The target was a nucleotidyltransferase domain-containing protein from Chloroflexota.

Target sequence: MVEQKLSILVHEAANVFKAAGATNVYLFGSAAKGTMRDDSDIDFAVSGLRPERFFKTMSQAEDVLQRRLDVVDLDESTPFTRYLKQKGGLHRVF

Starting binder: SPYGNPDKKKAEKLLKFIKKVLKKGDYTEKNLKKLGKMFEKAGFPKALVRAFRLSVKAAKNSEDVFHVVRRLRMIVESALRAQ

Every structure and binding outcome here came from computation, and nothing was measured.

## Mutant 1: P45L

P45L made a better predicted binder. Proline at this binder loop position had no steady target contact, whereas leucine packed against target T78, and binder P2 picked up target F80. The longer hydrophobic side chain probably extended the interface. This mutant became the working design.

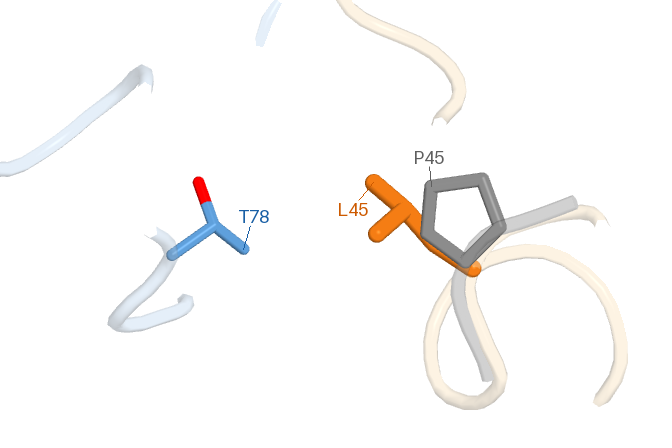
P45L beside target T78, with the old side chain gray, the new one orange and target residues blue. Here and below, any dashes link polar atoms that lie close in one sampled model; the text goes by what most predictions agree on, which may be fewer bonds.

## Mutant 2: K57A

K57A left predicted binding about the same. Neither side chain at this site in the binder's third helix touched the target consistently, suggesting that the lysine contributed little to the interface. The working design kept K57.

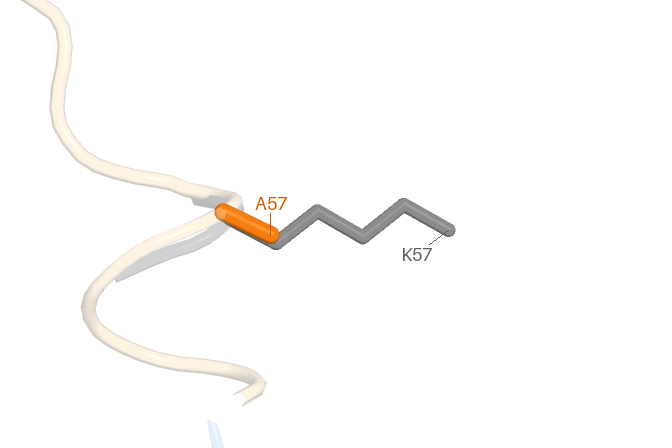
K57A, with no target residue near enough to draw.

## Mutant 3: R70K

The predicted effect of R70K was neutral. In the binder's fourth helix, lysine preserved arginine's salt bridge to target D63 but lost its hydrogen bond to target S59. That bond appeared dispensable, and the substitution was not adopted.

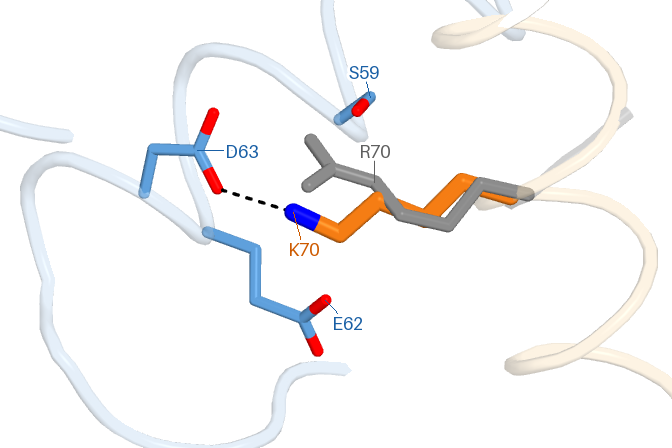
R70K with target S59, E62 and D63.

## Mutant 4: M74F

M74F was expected neither to help nor to hurt. Methionine, also in the fourth helix, only grazed target E62, while phenylalanine packed against it. An aromatic ring may have had little to gain beside a charged side chain. M74 stayed.

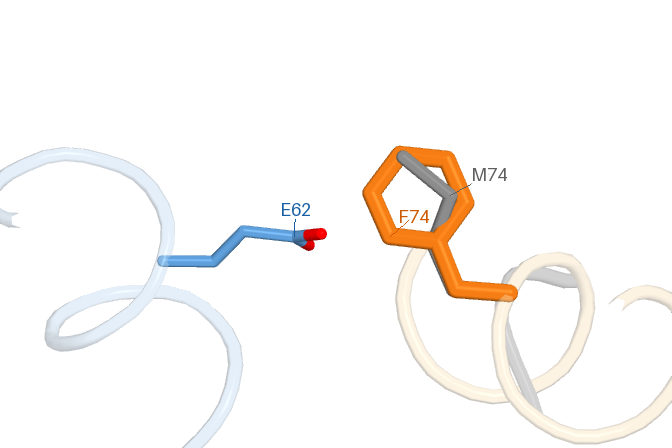
M74F beside target E62.

## Mutant 5: A58R

A58R was a much poorer predicted binder. Alanine in the third helix lightly brushed target E52. Arginine packed against that glutamate but formed no salt bridge, despite the opposite charges. Its bulk may have been hard to accommodate, and the working design kept alanine.

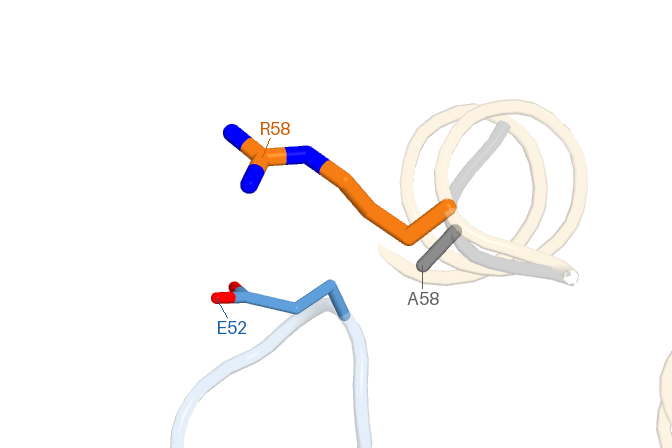
A58R beside target E52.

## Mutant 6: A51Q

Expected affinity hardly changed with A51Q. Like alanine, glutamine in the third helix packed against target P51 and F55, and it added contact with target F54 and a hydrogen bond to target D73. Binder L48 and I75, however, lost packing on target F54 and M58, respectively. Gains and losses may have cancelled, and A51 remained.

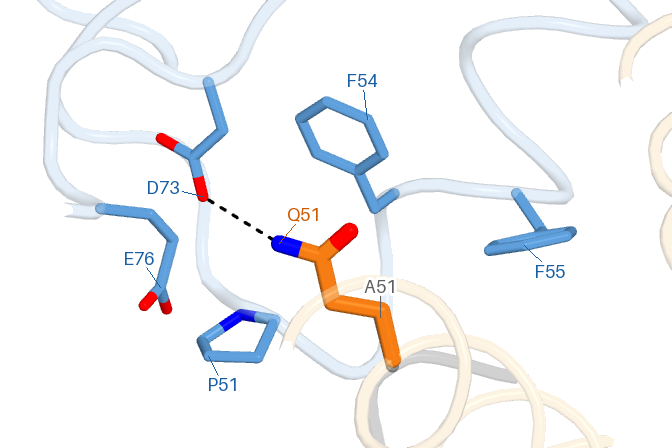
A51Q with target P51, F54, F55, D73 and E76.

## Mutant 7: H67W

H67W was neither a better nor a poorer predicted binder. Histidine in the fourth helix had hydrogen-bonded to target S59. Tryptophan bonded to it through the backbone and packed against target S59 and Q60, but binder R70 lost its bonds to target S59 and D63. The larger ring seemed to trade one interaction for another and was not kept.

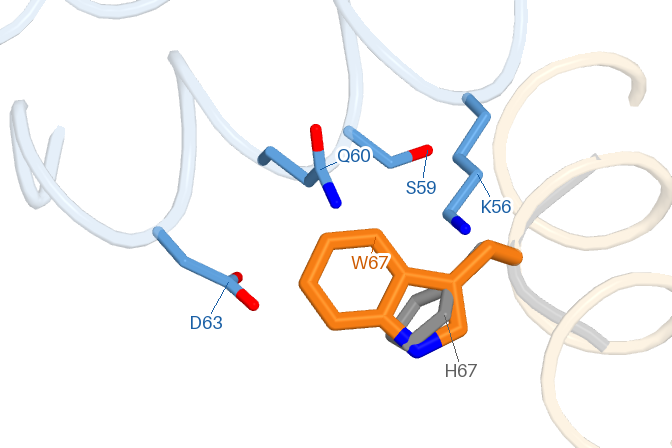
H67W with target K56, S59, Q60 and D63.

## Mutant 8: Y3F

Y3F was expected to reduce affinity sharply. Tyrosine in the binder's N-terminal loop had packed against target D70 and hydrogen-bonded to both D70 and the backbone of target V71. Phenylalanine made neither bond and only skimmed D70. Since the two differ by just a hydroxyl, that group likely anchored the loop to the target strand. Tyrosine was retained.

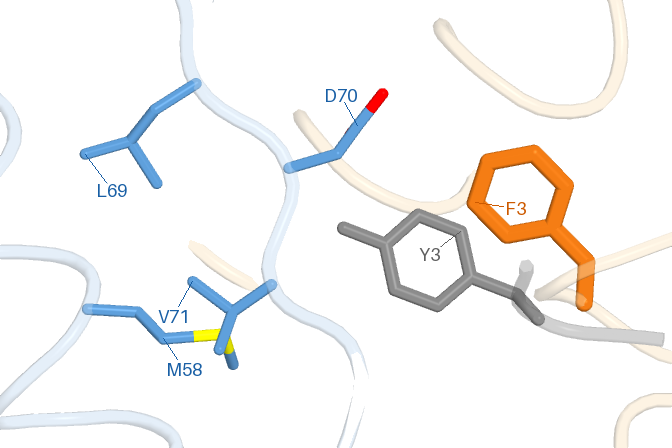
Y3F with target M58, L69, D70 and V71.

## Mutant 9: P2R

The predicted effect of P2R was negative. Proline in the same loop had rested on target D70, V72 and F80. Arginine packed against target F28 and F80 and formed salt bridges to target D43 and D70, but binder Y3 lost its bond to the target V71 backbone. Proline's rigidity may have helped position that tyrosine, and P2 stayed.

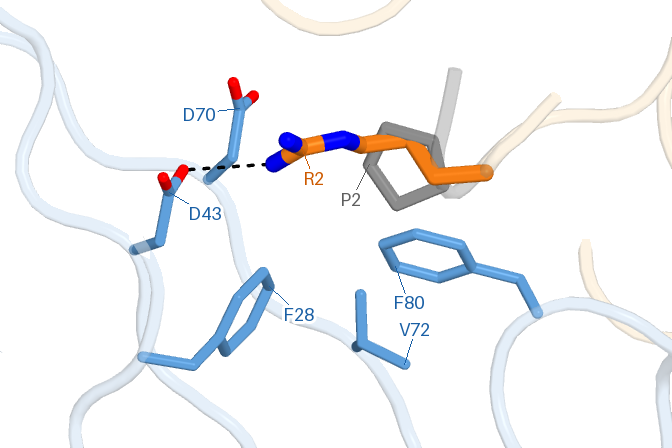
P2R with target F28, D43, D70, V72 and F80.

## Mutant 10: F52M

F52M was expected to hurt considerably. Both residues packed against target F55 from the third helix, but with methionine, binder F39 lost contact with F55 and binder L48 with target F54. The rigid ring probably organized this hydrophobic cluster better than a flexible chain could. The substitution was dropped.

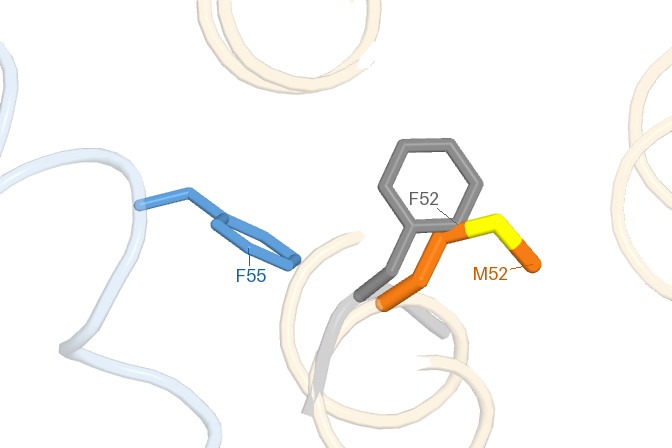
F52M beside target F55.

## Mutant 11: D64A

D64A gave a poorer predicted binder. Aspartate in the fourth helix had packed against target K56 and formed a salt bridge with it, while alanine made no lasting contact. Binder H67 and R70 also lost hydrogen bonds to target S59. The charge pair likely steadied this part of the helix, and D64 was retained.

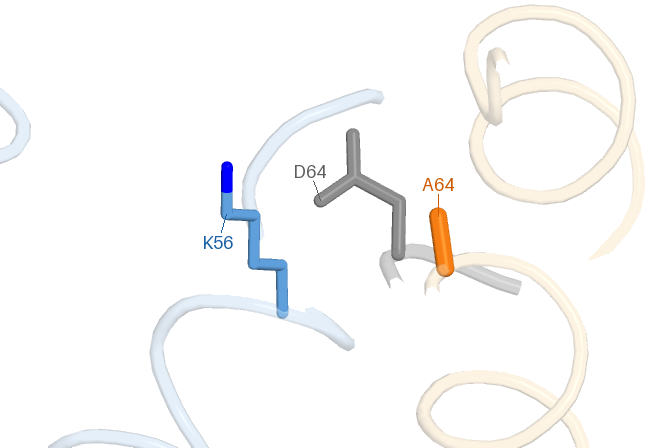
D64A beside target K56.

## Mutant 12: Y3S

For Y3S, the predicted effect was strongly negative. Serine kept none of tyrosine's contacts with target D70 and V71, and binder P2 lost target V72. Together with Y3F, this suggested that the site needed both a hydroxyl and the ring that held it within reach. The working design was unchanged.

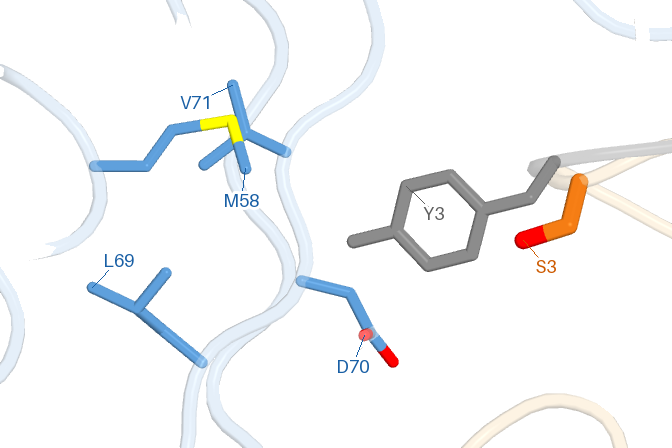
Y3S with target M58, L69, D70 and V71.

## Mutant 13: S55V

S55V was expected to reduce affinity greatly. Serine in the third helix had hydrogen-bonded to the backbone of target E52. With valine, the complex could not be modelled reliably, so no new contacts could be assigned. A branched side chain may have been too bulky so near the target backbone. It was set aside.

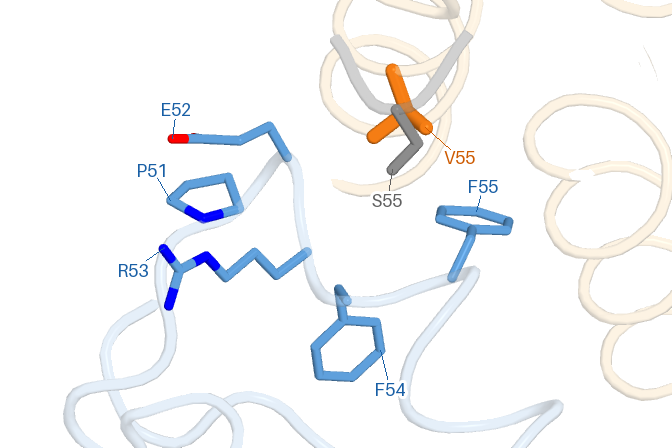
S55V with target P51, E52, R53, F54 and F55.

## Mutant 14: L54N

Predicted binding was much poorer with L54N. Leucine and asparagine both packed against target E52 from the third helix, so the contacts did not explain the drop. Asparagine's greater polarity or weaker helix preference may have been responsible. L54 stayed.

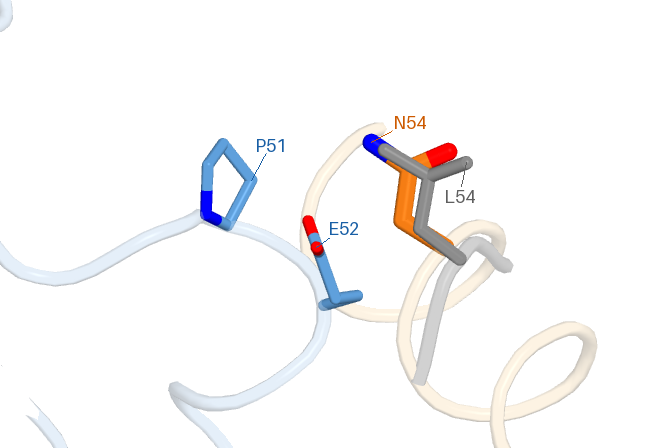
L54N with target P51 and E52.

## Mutant 15: A51I

A51I was expected to hurt substantially. Isoleucine kept alanine's contacts with target P51 and F55 and added target F54 and E76, while binder F39 and L48 lost target F55 and F54, respectively. Because glutamine had been tolerated, branching close to the backbone seemed a likelier problem than size alone. Alanine remained.

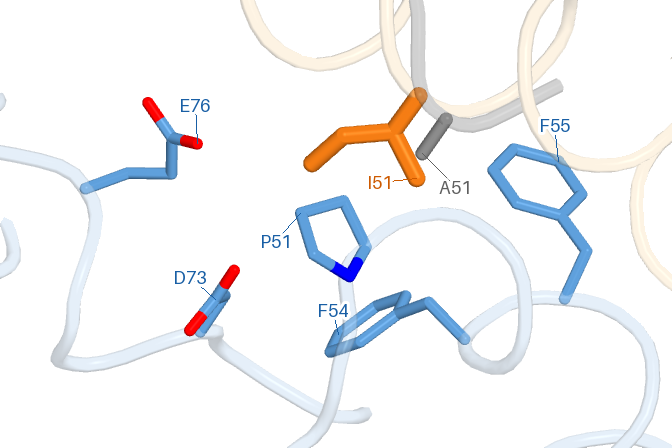
A51I with target P51, F54, F55, D73 and E76.

## Mutant 16: H67F

H67F had no clear predicted effect. In place of histidine's hydrogen bond to target S59, phenylalanine bonded through its backbone and packed against that serine. As with tryptophan, the identity of the ring seemed to matter little, and the working design kept histidine.

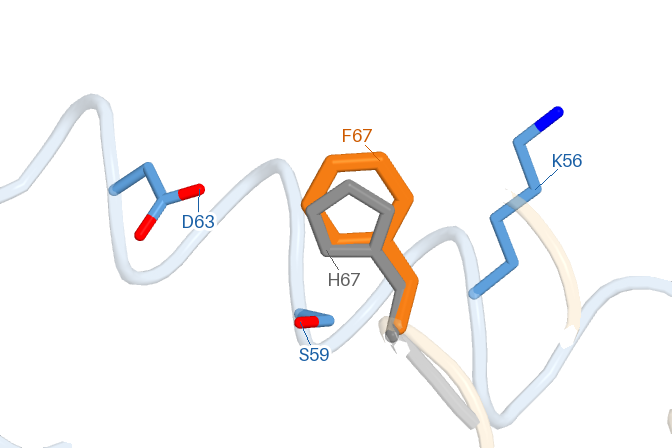
H67F with target K56, S59 and D63.

## Mutant 17: S55G

S55G was expected to enhance affinity. Glycine gave up serine's hydrogen bond to the target E52 backbone and made only faint contact there, while binder H67 gained packing on target K56 and S59. Given the valine result, room for the helices to settle together probably mattered more than the bond. S55G joined P45L in the working design.

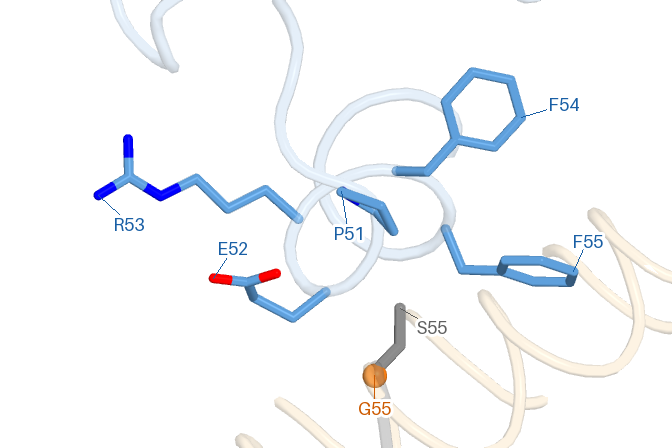
S55G with target P51, E52, R53, F54 and F55.

## Mutant 18: R71A

The predicted effect of R71A was positive. Arginine in the fourth helix had packed against target F55, M58 and S59, formed a salt bridge to target E62 and hydrogen-bonded to the target L69 backbone. Alanine kept only F55 and M58, but binder M74 now reached target M58 and L69, and binder H67 reached target Q60. Removing a long, charged side chain may have allowed closer hydrophobic packing. The substitution was carried forward.

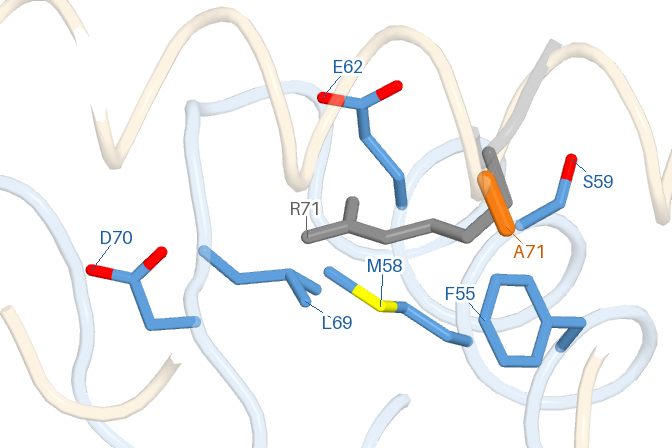
R71A with target F55, M58, S59, E62, L69 and D70.

## Final design

The best design, P45L/S55G/R71A, was a far better predicted binder than the start, and its interface was modelled with confidence.

Final binder: SPYGNPDKKKAEKLLKFIKKVLKKGDYTEKNLKKLGKMFEKAGFLKALVRAFRLGVKAAKNSEDVFHVVRALRMIVESALRAQ

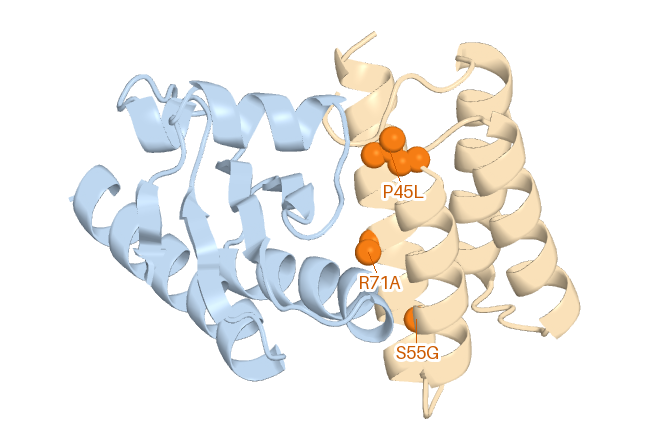
The final complex, with the target pale blue, the binder pale orange and side chains that differ from the start as orange spheres.

The predictions favored a hydrophobic cluster around target F55 and M58, built from binder F39, L48, A51, F52, V68, A71, L72, M74 and I75, with phenylalanine preferred over methionine at 52. Binder L45 extended the packing to target T78, and L54 suited the site beside target E52. The polar anchors with the clearest support were binder Y3, bonded to target D70 and V71 and flanked by P2, and binder D64, paired with target K56.

Small residues were favored at binder positions 55, 58 and 71, while 57, 67, 70 and 74 tolerated the substitutions tried. The predictions argued against branched residues at 51 and 55, arginine at 2 or 58, asparagine at 54, and removing either polar anchor. Across the mutants, a close fit appeared to matter more than extra hydrogen bonds or salt bridges.